Q: What is the target, and where does the binder sit?

A: It is an Immunity protein 52 domain-containing protein from Pseudomonas, possibly just one domain of it. A helical, 79-residue minibinder lies across its strands and neighbouring loops and helices. Every structure and outcome here is computed, with no experimental check.

Q: The target sequence is: MDTFKRFNFKLSFDKQKISRVTEQEQIDRSLAFLKAIGEIDPILKNWFLCAEGKDDGLTHNVLLDPNSLRREIASWKDSDFDVNDMSFVLWNGISDPLKGGLSITYHARSGGSLPAGIEFSEAGTLVRCLQDPRRGIVELMNTAVGLWPEISWGVVAPNEYFRKQRVFQDRQTIGWIGYCPHPLSAADFPEVVELRPIPSRGTIVVSCPGIMDEKNVQHVQVVGDTDIKLVELGLLPGRY

The starting binder is: MSEELKELVELAKEGKLKKVRKELMKKNYSVEEIAELVKELEKEGPELVVQLIALIKGKVFFKKFGPDDEEDFEELVYE

Structure prediction before any mutation:
């Protein structure tokens, strides 16, 4: 198998806020999200439950049979879940990550130690396989932020940068493409490529015009300076 | 690789991912052992790896581990 560069794509929920959203509303938003992102690229069009036996990983498309998702969510619940807690995992039916294989995880729990949020399992697939990765990732993030006001942070970054090169190891990073739940002024961020206001939500920040490379000193410097400024403004939260 | 892990790899290659998940939930495997399972499946072909990683993160790590363990797993699998 050929080696490829890994990226993180994580959207964090505020745990207290998401715990007040009913399970049905979370399911409705999730189906709406999966349907909307299917318009971005064919690799995002179909979403399946994972295999339970031989060759059945393509049996249950949740957009064609939403009850299959409801049953899956019910089967994942444990006795210690609060009434609105839910989680699920789906995959896009493409087996090879180099040819578009991708999974999505959803975790919403009020308790426990794991962060709540939405994550793509290997966002490098989006960078390699989308026709326009910057635009597609911005559209993915914008769509999610619109559906979940409870998103408290978003980040897309090379995995190596996210794990080892952040200026503040105990905080979030804005990364290559990030979401800050506050309005931001261009005067504070003269080096970023784009500040996209999202009405009644916050700002999507694009740090680099092309794909962020953690070995490119200028890319790393812009992201680092952005994170430092966010700390100065009191807007860069803790990592967990 | 242990004989137990080898058996899990064989189940995964047969597409029996629910059985693999049940075994990972039933027994106490380390993060390193779970990562080794994924790496061994990857050597046989990528076809089920996307699904297995999703199931591990979505159930096993969600229930049995903390955030530091999930980060350790990601570092081992995705390096």
């Amino acid at each position: 198998m050929d080696t490829f560069k890994r990226f993180n794509f994580k959207l964090s929920f505020d745990k207290q806020k998401i715990s007040r959203v009913t399970e049905q509303e979370q399911i409705d938003r999730s189906l709406a999200f999966l349907k909307a992102i299917g318009e971005i690229d064919p690799i995002l069009k179909n979403w399946f439950l994972c295999a339970e036996g031989k060759d059945d990983g393509l049996t249950h498309n949740v957009l064609l049979d939403p009850n299959s998702l409801r049953r899956e969510i019910a089967s994942w619940k444990d006795s210690d879940f609060d009434v609105n807690d839910m989680s699920f995992v789906l995959w896009n039916g493409i087996s090879d990550p180099l040819k578009g294989g991708l999974s999505i995880t959803y975790h919403a729990r009020s308790g426990g130690s794991l962060p709540a949020g939405i994550e793509f399992s290997e966002a490098g697939t989006l960078v390699r396989c989308l026709q326009d990765p910057r635009r597609g990732i911005v559209e993915l993030m914008n769509t999610a932020v619109g559906l979940w006001p409870e998103i408290s942070w978003g980040v897309v970054a090379p995995n190596e940068y996210f794990r080892k090169q952040r200026v503040f190891q105990d905080r979030q990073t804005i990364g290559w493409i990030g979401y800050c739940p506050h309005p931001l002024s261009a005067a504070d961020f003269p080096e970023v490529v784009e500040l996209r206001p999202i009405p009644s939500r916050g700002t999507i920040v694009v740090s680099c015009p092309g794909i962020m490379d953690e070995k490119n000193v200028q890319h790393v410097q812009v992201v680092g300076d952005t994170d430092i400024k966010l700390v100065e403004l009191g807007l860069l939260p803790g990592r967990y | 690789m242990s004989e137990e892990l080898k058996e899990l790899v064989e189940l995964a290659k047969e597409g029996k991912l629910k059985k693999v998940r049940k075994e990972l939930m039933k027994k106490n495997y380390s993060v390193e052992e779970i990562a080794e399972l994924v790496k061994e499946l990857e050597k046989e072909g990528p076809e089920l790896v996307v699904q297995l990683i999703a199931l591990i993160k979505g159930k096993v790590f969600f229930k049995k581990f903390g955030p530091d363990d999930e980060e350790d797993f990601e570092e081992l699998v995705y390096e």

What do G58D and E71K do in the binder?

A: Gly58 grazes the target's Trp76, Ser87, Val89 and His107, while Glu71 forms a salt bridge with its Arg239 and contacts its Arg163. The pair is predicted to be harmless but no better, so the start remains the running best. Asp58 rests against the target's Val89 and Thr105, and Lys71 keeps only faint contacts. Added and lost contacts may cancel.

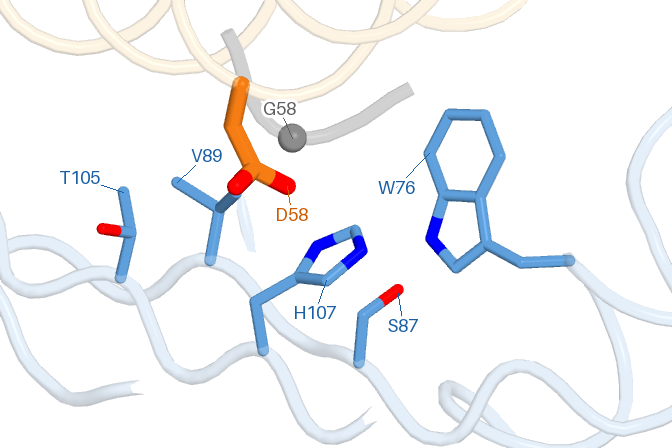
G58D near the target's Val89 and Thr105, with the old side chain gray, the new one orange and target residues blue. Dashes in these pictures mark polar contacts in a single prediction; the discussion ignores those that don't recur across predictions.

Q: What about L17E, K18Y, P46I and Y78F?

A: Lys18 pairs with the target's Glu52 and Tyr78 lies against its Arg6; Leu17 and Pro46 make only glancing contact. The variant is far inferior by the score. No reliable pose emerges, so no single mutation can be blamed.

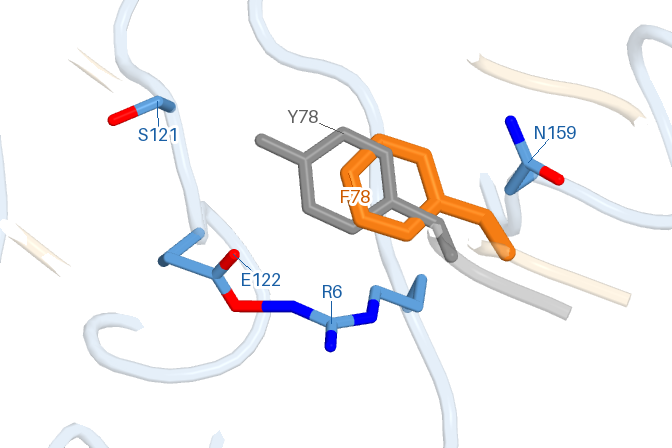
Y78F with the target's Arg6, Glu122 and Asn159.

Q: And P67W alone?

A: Pro67 nestles against the target's Ser113, Leu114 and Tyr240. The mutation is a predicted loss. Trp67 meets the target's Pro115 and Tyr240 instead, and the binder's Lys63 loses a salt bridge. The large ring may fit this spot poorly.

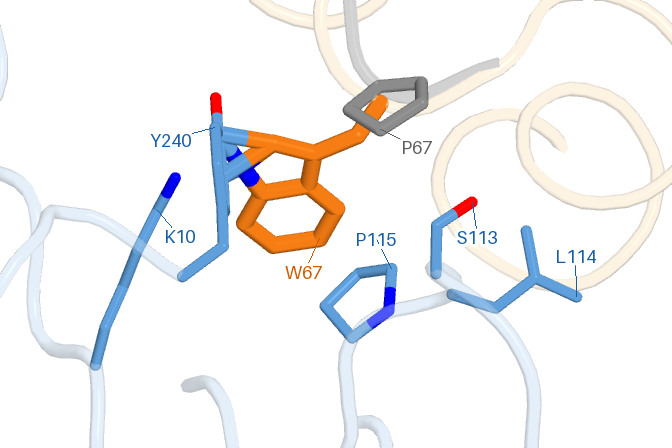
P67W beside the target's Leu114, Pro115 and Tyr240.

Q: How does K63V with P67E fare?

A: Lys63 bridges to the target's Asp78 and Asp80, and Pro67 sits as before. This variant is superior by the score and becomes the running best. Val63 and the binder's Met25 now press on the target's Phe81, while Glu67 touches its Tyr240. Nonpolar cover for Phe81 may outweigh exposed salt bridges, though neither mutation is isolated.

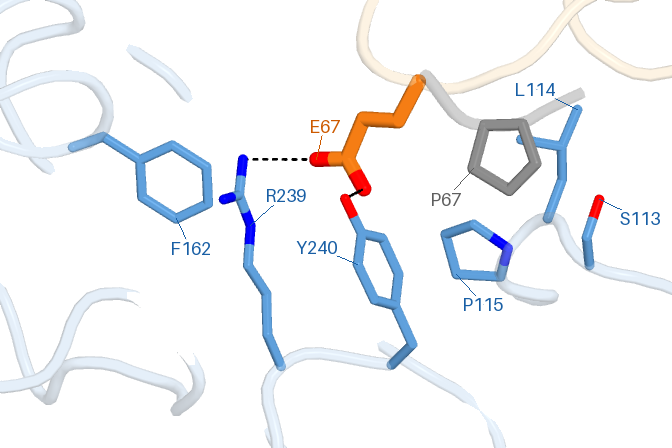
P67E near the target's Arg239 and Tyr240.

Q: What happens with E74D?

A: In the running best, Glu74 pairs with the target's Arg6 but lies near its like-charged Glu119. Shortening it is predicted to be harmful. Asp74 only brushes the target's Asn159, probably because the charge, one carbon closer to the backbone, cannot reach Arg6.

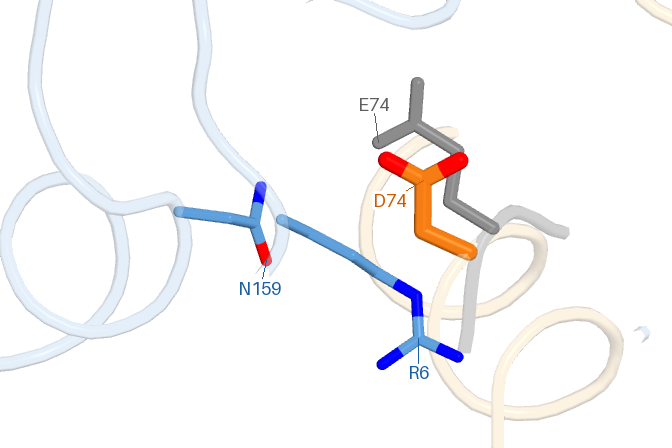
E74D with the target's Arg6 and Asn159.

Q: And Q51M, A54Y, K59V and E74W together?

A: Gln51 lies against the target's Cys50 and Trp91 and hydrogen-bonds to its Ala51 backbone. Ala54 skims the target's strands, Lys59 meets its Trp76 and Asp82, and Glu74 its Arg6. The predicted loss is large, with no dependable pose. Lost polar partners or crowding by tyrosine could each contribute.

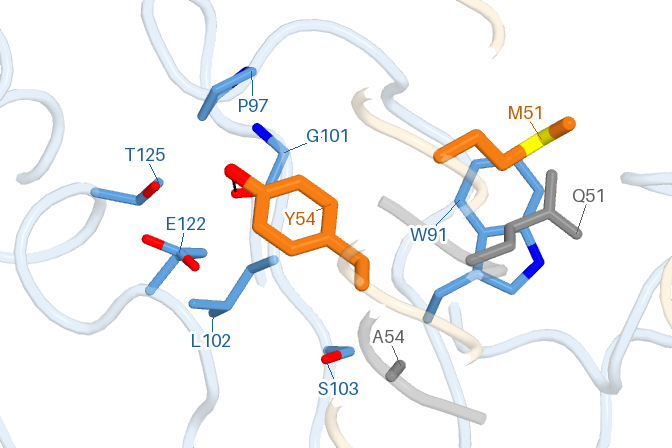
A54Y and Q51M near the target's Trp91 and Ser103.

Q: What does E71V do?

A: Glu71 now leans on the target's Arg163 and forms a salt bridge with it. The mutation is predicted to be very harmful. Val71 hardly reaches Arg163, and the binder shifts. Since lysine was tolerated alongside G58D, length and polarity may matter more than charge; valine also suits helices poorly.

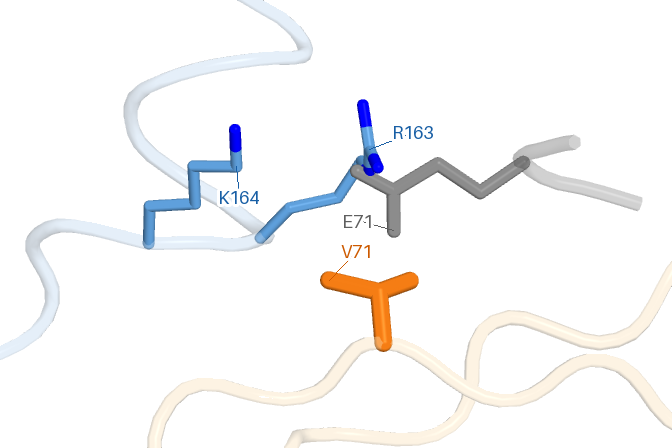
E71V near the target's Arg163 and Lys164, with the old binder overlaid on the new pose.

Q: How about L17N and E67G?

A: Leu17 touches the target's Ala51 and shares a backbone hydrogen bond with it, while Glu67 touches its Tyr240. The pair is inferior by the score. Asn17 only grazes Ala51 and Gly67 has no lasting contact, so either loosened anchor could be responsible.

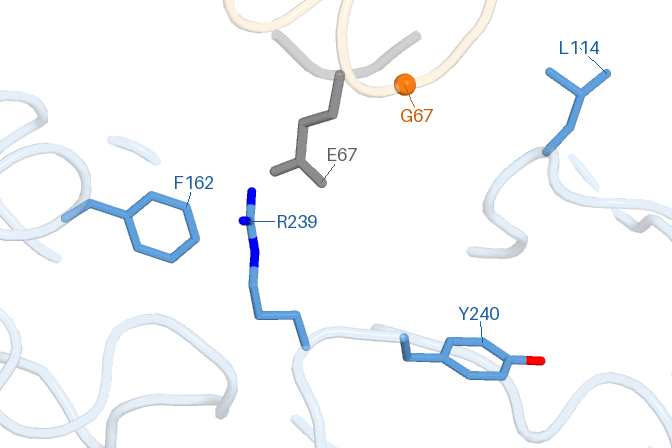
E67G near the target's Arg239 and Tyr240.

Q: What of E14K, K57R, F61N and E67A?

A: Glu14 bonds backbone to backbone with the target's Lys54. Lys57 pairs with the target's Glu119, Phe61 brushes its Leu114, and Glu67 meets its Tyr240. A large predicted loss follows. The binder finds no trustworthy placement, leaving the cause unclear.

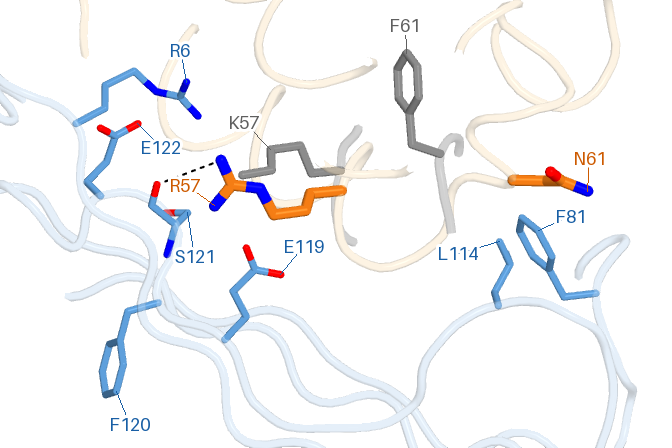
K57R and F61N near the target's Leu114 and Glu119.

Q: And G15Q, K18F, Q51L and F62S?

A: Gly15 shares a backbone hydrogen bond with the target's Gly53, and Lys18 bridges to its Glu52 and Glu72. Gln51 bonds to the target's Ala51, while Phe62 covers its His107, Arg109 and Leu114. The set is far inferior by the score, and its pose is uncertain. Removing lysine's charge from between two acids is one plausible cause.

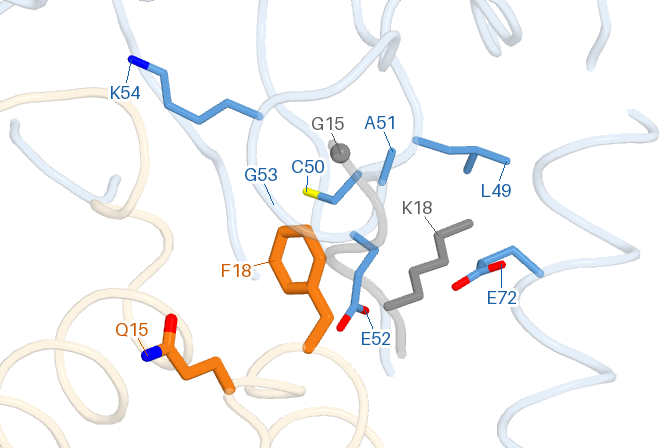
K18F and G15Q near the target's Glu52, Gly53 and Glu72.

Q: What about E75I by itself?

A: Glu75 forms a second salt bridge with the target's Arg163. Replacing it is predicted to be very harmful, and no convincing pose remains. Isoleucine cannot complement arginine's charge, which suggests this pairing helps position the binder's helix.

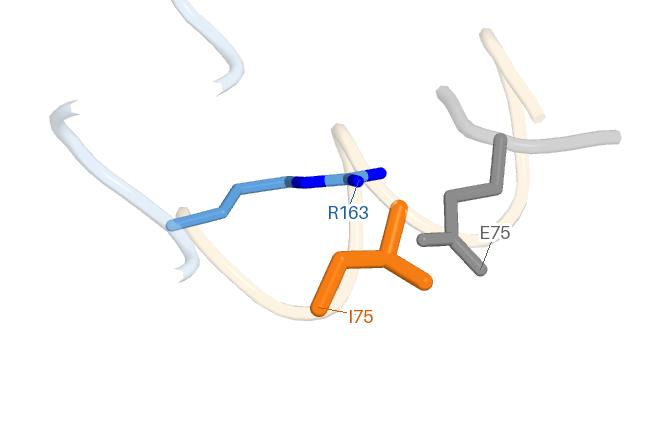
E75I beside the target's Arg163.

Q: How do A12L, E47R, K57Y and F62I fare?

A: Ala12 has no regular target contact. Glu47's backbone bonds to the target's Ser95, Lys57 pairs with its Glu119, and Phe62 covers its His107 and Leu114. Together they give a large predicted loss. With no settled pose, contacts cannot explain it.

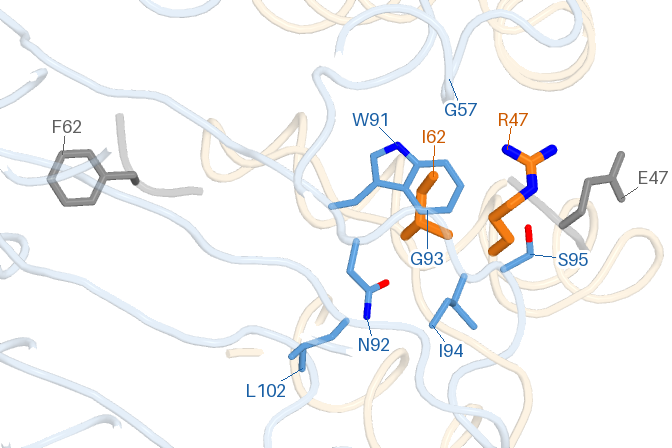
F62I and E47R overlaid on the earlier pose, with the target's Trp91 and Ser95.

Q: What do R21F and L55R do?

A: Arg21 pairs with the target's Glu72 and lies on its Trp76; Leu55 sits against its Cys50 and Val89. The variant is inferior by the score. Phe21 only skims Trp76. Arg55 leaves Val89 and pairs with the target's Glu52, which the binder's Lys18 loses, and the backbone bonds of binder residues 14 and 15 disappear. The new salt bridge apparently does not compensate.

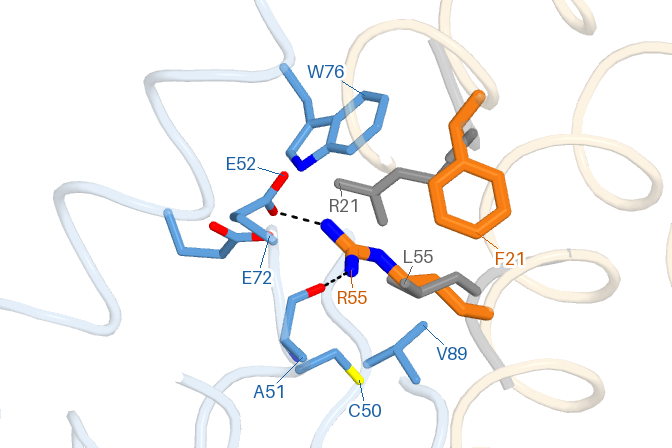
L55R and R21F near the target's Glu52, Trp76 and Val89.

Q: And L48Y?

A: Leu48 makes no persistent contact with the target. The mutation brings a large predicted gain and gives the new running best. Tyr48 rests on the target's Ala51 and hydrogen-bonds to its Asp55 backbone. Tyrosine's reach and hydroxyl probably turn an idle position into an anchor. The binder's Lys57 also trades the target's Glu119 for its Ser121 backbone.

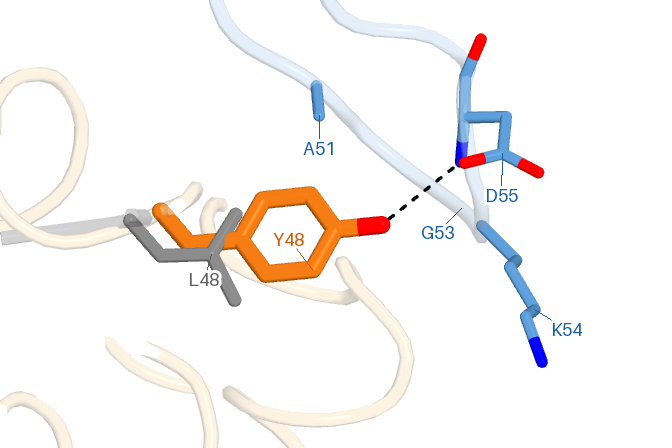
L48Y beside the target's Ala51 and Asp55.

Q: What happens with L55V?

A: Leu55 now spans the target's Cys50, Trp76 and Val89. This is a predicted loss. Val55 keeps only Cys50, so being nonpolar seems insufficient without leucine's reach.

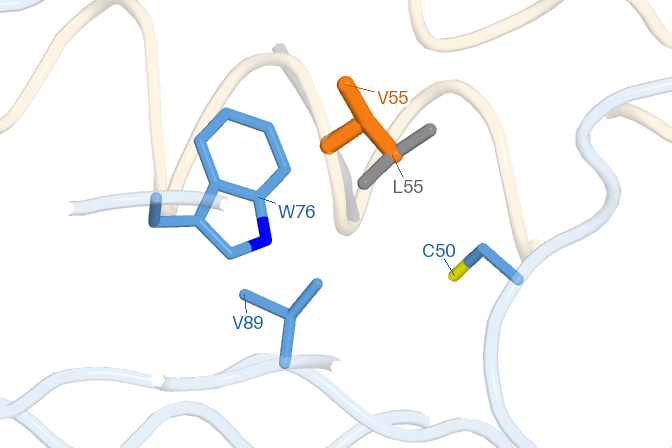
L55V with the target's Cys50, Trp76 and Val89.

Q: How about E14I, P46W, E67V and E74L?

A: Glu14 bonds to the target's Lys54 backbone and Pro46 grazes its Ser95. Glu67 engages the target's Arg239 and Tyr240, and Glu74 its Arg6. The variant is far inferior by the score. Trp46 and Val67 find packing partners, but Ile14 and Leu74 make only faint contact, and the binder's Tyr48 loses its hold. Extra nonpolar contact seemingly cannot replace those anchors.

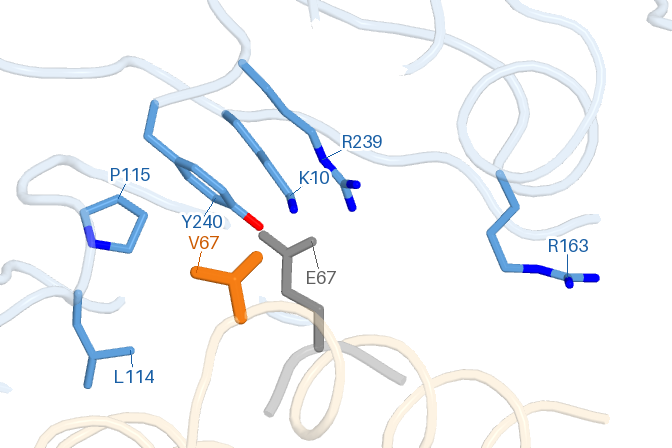
E67V near the target's Pro115, Arg239 and Tyr240.

Q: And A54G, K59F, F62P and V77I?

A: Ala54 skims the target's Val89 and Ser103, and Lys59 contacts its Trp76 and Asp78. Phe62 covers the target's His107, Arg109, Leu114 and Pro115, while Val77 has no stable contact. The combination is predicted to be helpful and becomes the running best. Phe59 settles among the target's Trp76, Ser87, Phe88, Val89 and His107, and Ile77 bonds backbone to backbone with its Met1. Gly54 and Pro62 touch only lightly. Filling that largely nonpolar patch may offset losing Phe62, but the credit cannot be divided.

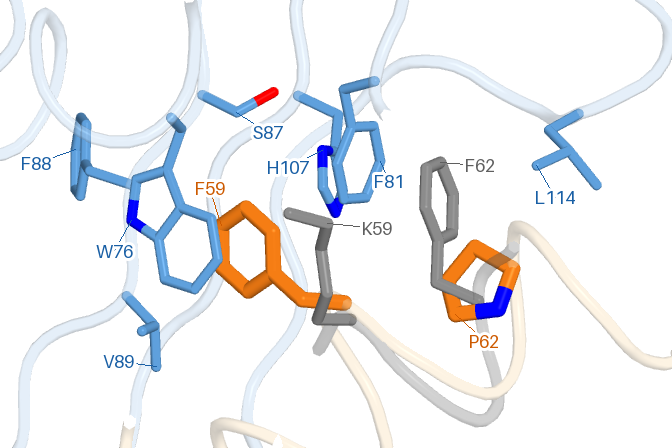
K59F and F62P near the target's Trp76, Val89 and His107.

Q: Which design is best overall?

A: That one, far superior to the start by the score, with a confidently predicted interface. It carries L48Y, A54G, K59F, F62P, K63V, P67E and V77I.

Its sequence is: MSEELKELVELAKEGKLKKVRKELMKKNYSVEEIAELVKELEKEGPEYVVQLIGLIKGFVFPVKFGEDDEEDFEELIYE

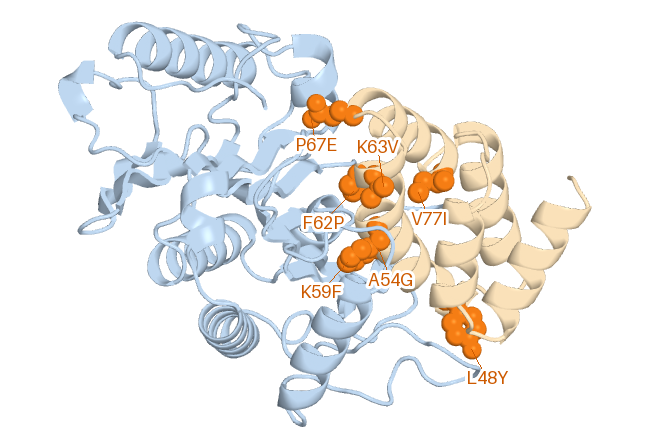
The final complex, with the target pale blue, the binder pale orange and side chains that differ from the start as orange spheres.

Q: What does this target want from a binder?

A: The predictions favor a nonpolar core with polar anchors around it. Single mutations give the clearest evidence. The binder's Tyr48 reaches the target's Ala51 and Asp55 backbone, and its Leu55 spans the target's Cys50, Trp76 and Val89. Glutamates at binder positions 71 and 75 meet the target's Arg163, and one at 74 reaches its Arg6.

With less direct support, the predictions favor the binder's Phe59 by the target's Trp76 and Val89, Val63 on its Phe81, and Glu67 by its Arg239. They also keep the binder's Val50 and Gln51 on the target's Trp91, and Lys18 between its Glu52 and Glu72.

They disfavor shorter side chains at binder positions 55 and 74, tryptophan at 67, and branched nonpolar residues in place of the glutamates at 71 and 75.